# Side-chain changes in a minibinder against an Enterococcus Spx/MgsR protein

A surface rich in lysine and arginine poses a mixed chemical problem: these residues offer positive charges to pair with, but also long hydrocarbon stems to pack against, and polar groups buried beside them must give up water. Such a site, partly on loops and interspersed with nonpolar residues, is found on the Spx/MgsR family RNA polymerase-binding regulatory protein from Enterococcus.

Target sequence: MGNILYSFRQSKARDDVVNWLIENKIFYNERKISKYEPLRRIEIINFLKLSDNGFEDILKRNLKKIEIDGNVHLIDELSTNQMIDMIIMKPLLLKNPILINKKKIIAGFQSNNMGIFIPKEVRKIKLEDLL

Starting binder, 94 residues: GLSFEEYLVASFGATPEQLERLGEAKREMERDAPDPREAFEIIFEPVSEFFDDDGPPPDVSGLDPEDARVIRLLWLYDMGEPLTDEDYEAVRNL

Here is the predicted structure of the unmutated complex.
Amino acid sequence: MGNILYSFRQSKARDDVVNWLIENKIFYNERKISKYEPLRRIEIINFLKLSDNGFEDILKRNLKKIEIDGNVHLIDELSTNQMIDMIIMKPLLLKNPILINKKKIIAGFQSNNMGIFIPKEVRKIKLEDLL
Amino acid sequence: GLSFEEYLVASFGATPEQLERLGEAKREMERDAPDPREAFEIIFEPVSEFFDDDGPPPDVSGLDPEDARVIRLLWLYDMGEPLTDEDYEAVRNL
Repeated sequence: MGNILYSFRQSKARDDVVNWLIENKIFYNERKISKYEPLRRIEIINFLKLSDNGFEDILKRNLKKIEIDGNVHLIDELSTNQMIDMIIMKPLLLKNPILINKKKIIAGFQSNNMGIFIPKEVRKIKLEDLL
Repeated sequence: GLSFEEYLVASFGATPEQLERLGEAKREMERDAPDPREAFEIIFEPVSEFFDDDGPPPDVSGLDPEDARVIRLLWLYDMGEPLTDEDYEAVRNL
């Protein structure tokens, strides 16, 4: 499985990740999430599987309570399945963008951590050039 | 203070193209959006592009109180928080 970039809206963070991938010649496929191309439950489960800290890694940092269809929900009171249901209904609750592959996930633009997506073969060659 | 557009340039580095999209949204809101929530959402789309999902709420110092309230409400909306019809109407003063 190659690199997949999930984007939920246009944003500076999405552009920063794309520019970083292009500069480092890293191939990716972009999955633009919308009401016509919805996020699937299995995709959210995969994000959680790849995450070290579960929802904390993938949800917007300052979420406290959310309103969906006139109903207010406290984030801290939701079960895992309820939180997944909320994310399906409102994908913007997630950090934007989310970059994944088979083993790795980065949510948002993490300038100091993007390097985990550089293939090991390329990183080995660069280190040898420095020695 | 700063105008709303000057604030977006100073705080987020808004480009002329991004400001033009905001201008188009303002015209659409004035022309076609009698519903408070619809008006708010029209403005939300171009402004939310600047919001940082990992960061604190935007620093609104330098904006007059009316424009500062608009930024705060757009941020709260981005966080999924409930707003009133009075809150939604705040964007009409842009």

All complexes here are computed models, and all binding outcomes are predictions, not measurements. Each candidate carries mutations in the binder and is compared with the parent, the best design up to that point.

## 1. Ser48→Ile

Binder Ser48, in helix 3, hydrogen-bonds through its backbone to target Arg9. Given Ser48→Ile, the model expects greatly diminished binding. No reliable pose emerges, perhaps because a bulky branched side chain fits poorly here.

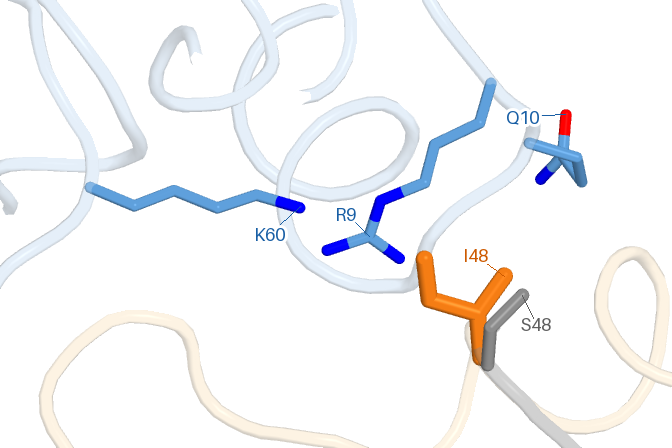
Ser48→Ile near target Arg9, Gln10 and Lys60, with the old side chain gray, the new one orange and target residues blue. The close-ups each come from a single predicted structure, whose polar contacts are dashed; the description keeps to bonds found in a majority of the models.

## 2. Asp54→Glu/Asp78→Leu

Binder Asp54, in a loop, forms a salt bridge with target Lys95 and a backbone hydrogen bond to Arg61. Asp78, in helix 4, pairs with target Arg9 and Lys60. The double mutation is a predicted gain for binding and becomes the parent.

Glu54 moves its salt bridge to Arg61, while Leu78 packs against Arg9 and Lys60. Binder Asp53 loses contacts with target Arg61, Lys95 and Asn96. Longer reach at 54 or nonpolar packing at 78 could compensate, but their contributions are not separated.

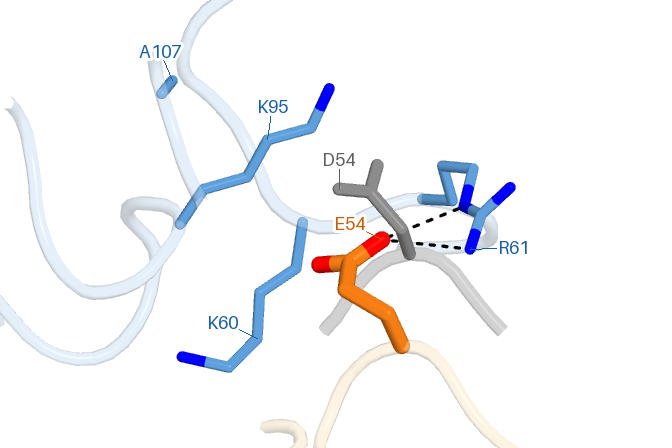
Asp54→Glu with target Lys60, Arg61, Lys95 and Ala107.

## 3. Met79→Gln

Binder Met79, in helix 4, rests against target Lys60. With Met79→Gln, predicted binding drops. Glutamine only grazes target Lys60 and Leu63, suggesting that its amide is a poor substitute for methionine's flexible, nonpolar end.

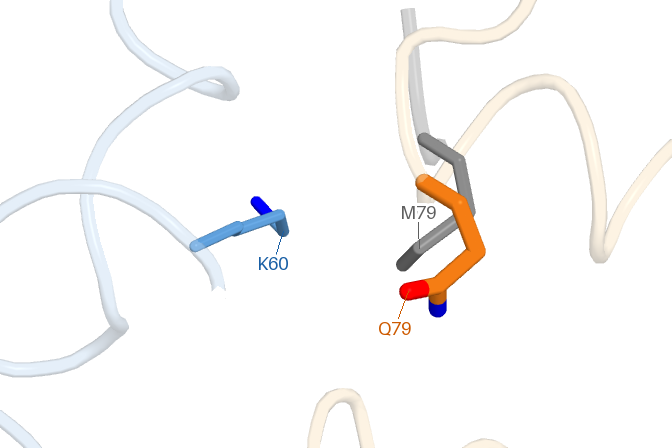
Met79→Gln with target Lys60.

## 4. Gly80→Val

Binder Gly80, in the loop after helix 4, makes a backbone-to-backbone hydrogen bond with target Glu67. Gly80→Val yields a much tighter binder in the model and is carried forward.

Valine gives up that bond and packs against target Lys90, Leu92 and Leu93. Binder Leu78 also trades packing on target Lys60 for a backbone hydrogen bond. Covering the target's leucines, which glycine has no side chain to do, probably drives the gain.

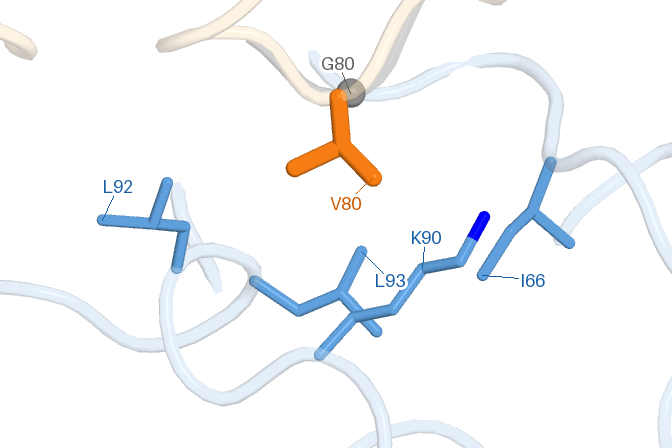
Gly80→Val with target Ile66, Lys90, Leu92 and Leu93.

## 5. Glu49→Ser/Val80→Gly

Binder Glu49, in helix 3, touches target Gln10 and lies near the like-charged Asp15; Val80 covers target Lys90, Leu92 and Leu93. Given these mutations, the model expects sharply diminished binding.

Ser49 keeps the Gln10 contact without the repulsion. Gly80 hydrogen-bonds to target Glu67 and Lys90 but loses its packing, the likelier cause in view of candidate 4.

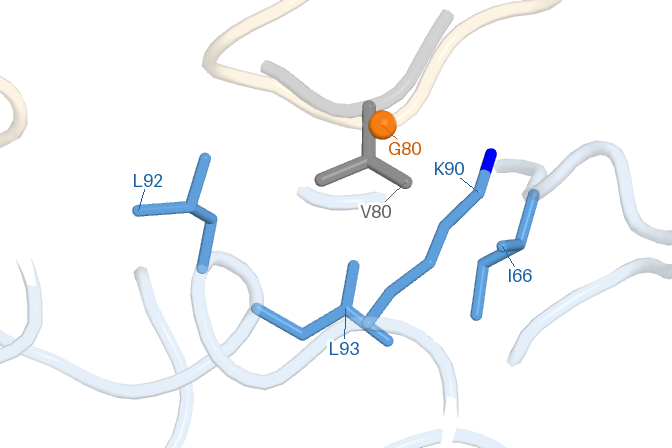
Val80→Gly with target Ile66, Lys90, Leu92 and Leu93.

## 6. Val80→Ile

Binder Val80 sits against target Lys90, Leu92 and Leu93. Val80→Ile is a predicted loss for binding. Isoleucine keeps the leucines and touches target Ile66 instead of Lys90, while binder Tyr77 loses target Leu92. The extra carbon may crowd a limited space.

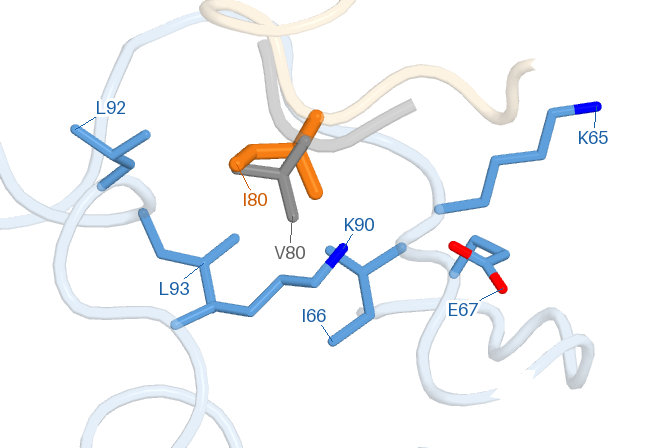
Val80→Ile with target Lys65, Ile66, Glu67, Lys90, Leu92 and Leu93.

## 7. Phe51→Asn/Asp53→Ser

In the loop after helix 3, binder Phe51 makes a backbone hydrogen bond to target Arg9, and Asp53 forms salt bridges with Arg9 and Lys60. With both replaced, predicted binding drops steeply. The model cannot place the binder with confidence; losing the charge, the ring or both could be responsible.

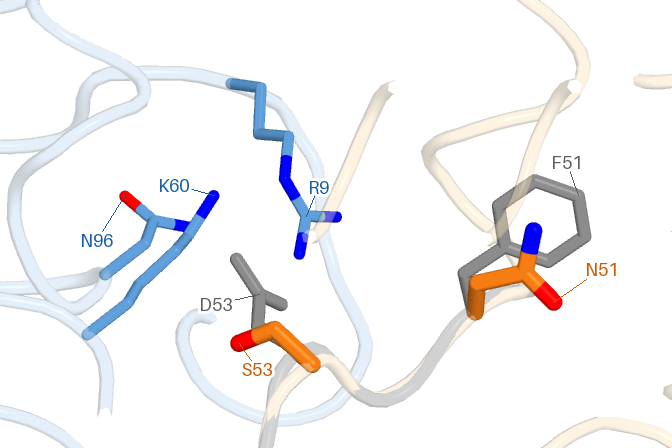
Phe51→Asn/Asp53→Ser with target Arg9, Lys60 and Asn96.

## 8. Leu78→Ser

Binder Leu78 packs on target Arg9 and hydrogen-bonds through its backbone to Lys60. Leu78→Ser yields a far looser predicted binder, with no dependable pose. Serine presumably offers neither leucine's packing surface nor the charge of the original aspartate.

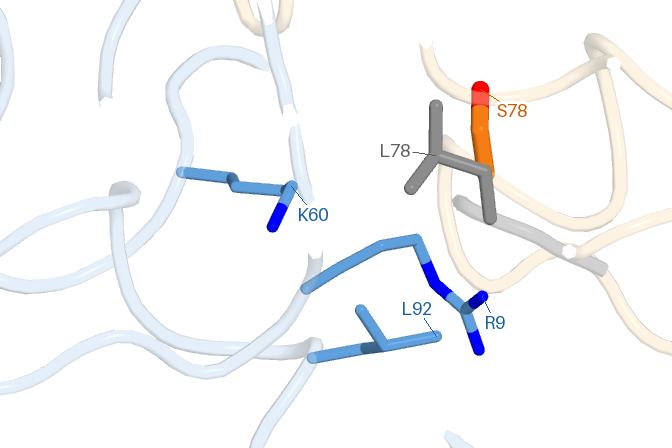
Leu78→Ser with target Arg9, Lys60 and Leu92.

## 9. Leu78→Gly/Val80→Ala

Binder Leu78 contacts target Arg9 and Lys60, and Val80 contacts Lys90, Leu92 and Leu93. Given both truncations, the model expects severely diminished binding.

Gly78 scarcely meets the target, and Ala80 retains only Leu93. The pose shifts, and new contacts, including a salt bridge from binder Arg37 to target Glu67, apparently cannot replace the lost packing.

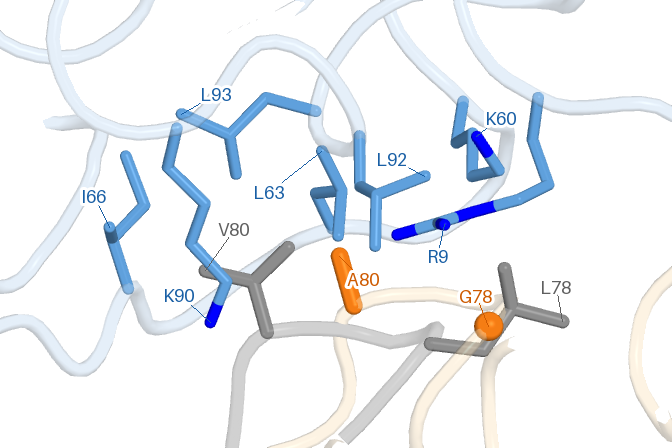
Leu78→Gly/Val80→Ala with target Arg9, Lys60, Leu63, Ile66, Lys90, Leu92 and Leu93.

## 10. Ser48→Pro

Binder Ser48 meets target Arg9 through its backbone. Ser48→Pro is a loss for modelled binding. The hydrogen bond survives, although binder Tyr77 leaves target Leu92. These contacts explain little; proline may distort helix 3.

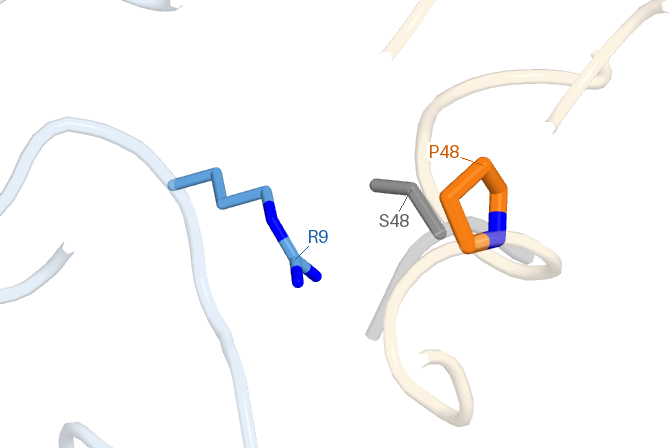
Ser48→Pro with target Arg9.

## 11. Asp53→Pro

Binder Asp53 pairs with target Arg9 and Lys60. With Asp53→Pro, predicted binding falls. Proline still packs on Lys60 but forms no salt bridge, suggesting that the carboxylate matters, though a stiffer loop could also contribute.

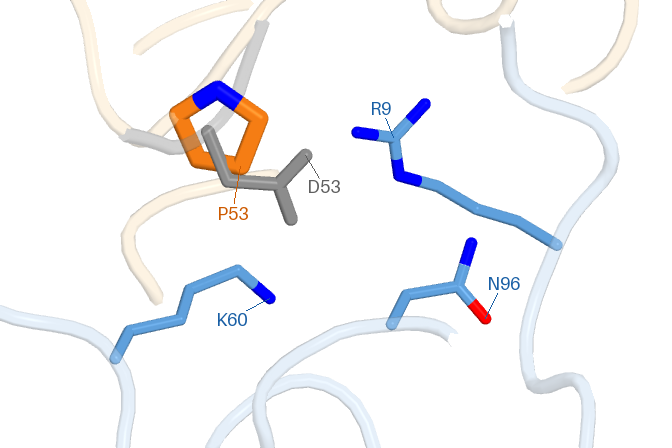
Asp53→Pro with target Arg9, Lys60 and Asn96.

## 12. Met79→Leu

Binder Met79 lies against target Lys60. Met79→Leu yields a looser binder in the model. Leucine merely brushes target Leu63, and binder Val80 loses target Lys90. With glutamine also disfavored, the position seems to need methionine's length and flexibility as well as its nonpolar character.

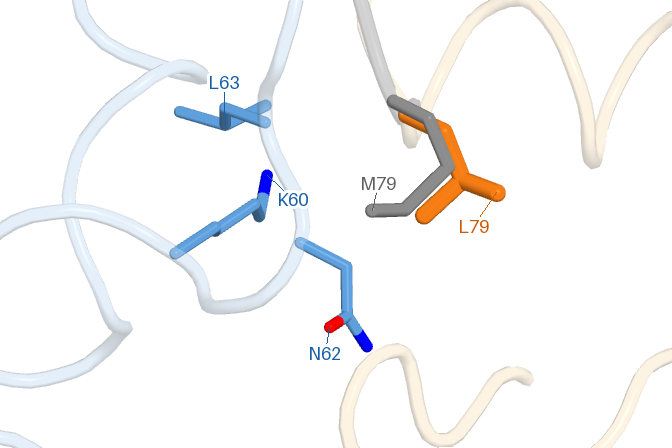
Met79→Leu with target Lys60, Asn62 and Leu63.

## 13. Glu49→Tyr

Binder Glu49 touches target Gln10, close to the negative Asp15. Given Glu49→Tyr, the model expects improved binding, and this candidate becomes the parent.

Tyrosine packs along target Gln10, Ser11, Lys12 and Asp15, hydrogen-bonding to Asp15 and, backbone to backbone, to Lys12. Binder Phe44 and Ser48 gain contacts with target Arg9. The likely benefit is that a broad ring and a hydrogen-bond donor replace a repelled charge.

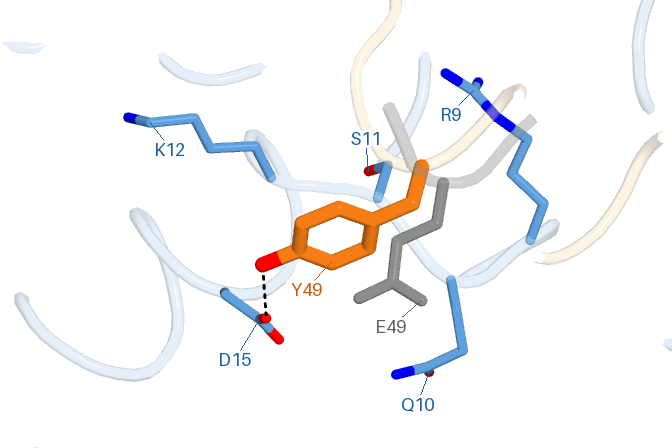
Glu49→Tyr with target Arg9, Gln10, Ser11, Lys12 and Asp15.

## 14. Tyr49→Ala/Glu54→Phe

Binder Tyr49 spans target Gln10, Ser11, Lys12 and Asp15, while Glu54 engages Arg61 and Lys95. The pair of mutations is a large predicted loss for binding.

Ala49 keeps only Gln10. Phe54 abandons Arg61 and packs on target Lys95 and Gly108, and binder Asp53 and Met79 stop packing on target Lys60. Either mutation could account for the decline.

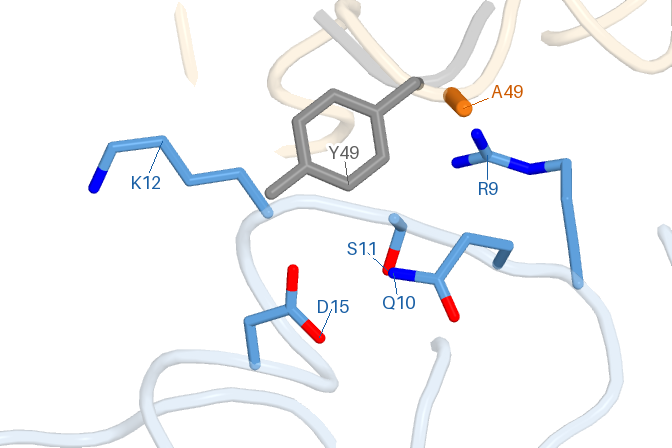
Tyr49→Ala with target Arg9, Gln10, Ser11, Lys12 and Asp15.

## 15. Tyr49→Asp

Binder Tyr49 hydrogen-bonds to target Lys12 and Asp15. With Tyr49→Asp, predicted binding drops sharply. Aspartate touches only target Gln10, and the contacts that binder Phe44 and Ser48 had gained with target Arg9 disappear. A short acid probably cannot cover this stretch and is a poor neighbor for Asp15.

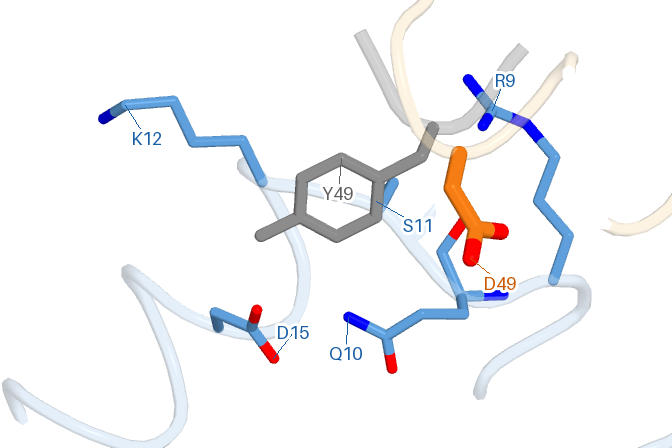
Tyr49→Asp with target Arg9, Gln10, Ser11, Lys12 and Asp15.

## 16. Asn93→Arg

Binder Asn93, in helix 5, has no persistent target contact. Asn93→Arg yields a binder predicted to be about equivalent to the parent, which is retained. Arginine also stays clear of the target, so its charge presumably matters little.

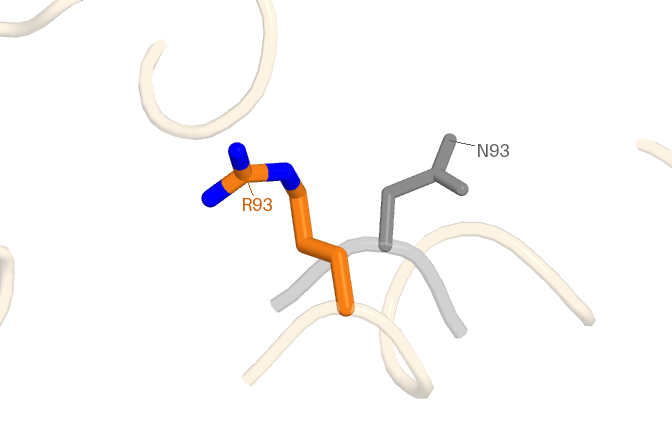
Asn93→Arg, with no target residue near enough to draw.

## 17. Glu54→Gln

Binder Glu54 forms a salt bridge and a backbone hydrogen bond with target Arg61 and packs on Lys95. Given Glu54→Gln, the model expects essentially unaltered binding, and the parent stays. Glutamine keeps the backbone bond and packing, while binder Ser48 loses its side-chain bond to target Arg9. The salt bridge appears dispensable.

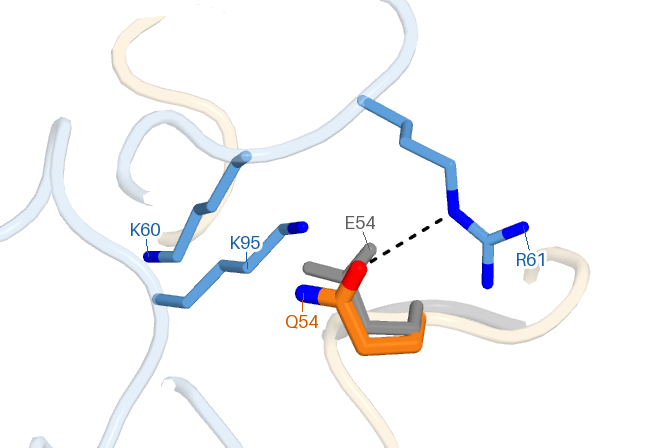
Glu54→Gln with target Lys60, Arg61 and Lys95.

## 18. Glu54→Gln/Glu81→Asp

Binder Glu54 contacts target Arg61 and Lys95, whereas Glu81, in a loop, only skims target Lys64 and Lys65. The combination is roughly binding-neutral in the model and is not adopted. Gln54 now makes only faint contact, as does Asp81 with Lys65, suggesting that neither position bears much of the interface.

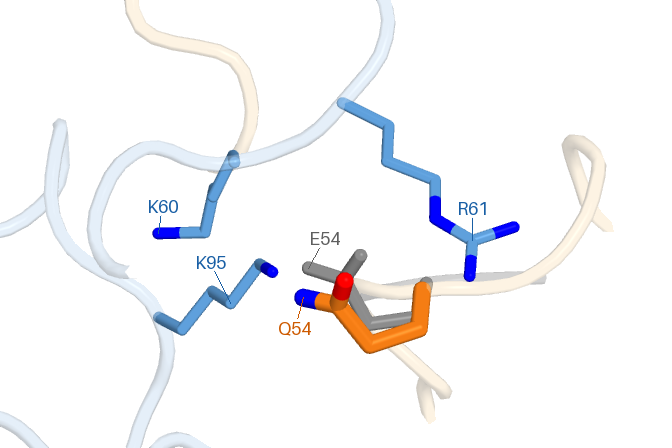
Glu54→Gln with target Lys60, Arg61 and Lys95.

## 19. Val80→Thr

In the current parent, binder Val80 packs on target Ile66, Lys90, Leu92 and Leu93. With Val80→Thr, predicted binding stays about level, and valine is kept. Threonine holds the leucines but not Ile66 or Lys90, and the contacts of binder Tyr77 and Leu78 change. Its valine-like size and branching probably preserve the packing that counts.

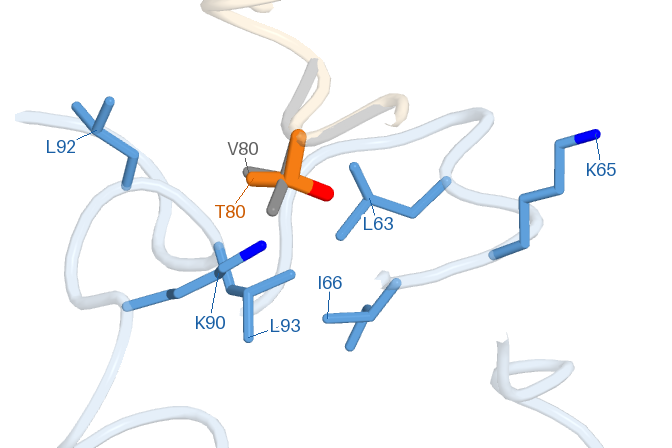
Val80→Thr with target Leu63, Lys65, Ile66, Lys90, Leu92 and Leu93.

## The resulting design and what the target favors

The best design is candidate 13, carrying Glu49→Tyr/Asp54→Glu/Asp78→Leu/Gly80→Val. Its interface is modelled with confidence, and its predicted binding is far better than that of the starting design.

Final sequence: GLSFEEYLVASFGATPEQLERLGEAKREMERDAPDPREAFEIIFEPVSYFFDDEGPPPDVSGLDPEDARVIRLLWLYLMVEPLTDEDYEAVRNL

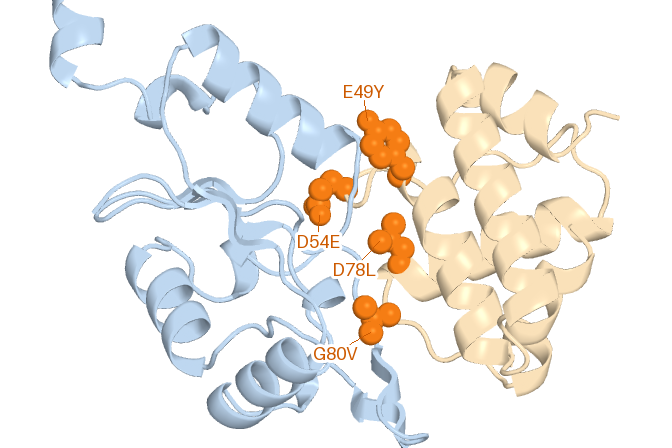
The whole final complex, with the target pale blue, the binder pale orange and side chains that differ from the start as orange spheres.

The predictions favor well-fitted packing on this positively charged site. Binder position 80 wants a compact branched side chain, valine or threonine, against target Leu92 and Leu93; glycine offers too little and isoleucine apparently too much. Position 49 favors tyrosine, which covers target Gln10, Ser11 and Lys12 and hydrogen-bonds to Asp15, over either acid.

Around target Arg9 and Lys60, the models favor leucine at binder position 78, methionine at 79, serine at 48 and aspartate at 53, whose salt bridges seem more valuable than the one at 54. Binder positions 54, 81 and 93 tolerate glutamine, aspartate and arginine, respectively. The changes to avoid, on these predictions, are shrinking 49 or 78, putting isoleucine or proline at 48, replacing Met79 with leucine or glutamine, and removing the carboxylate at 53.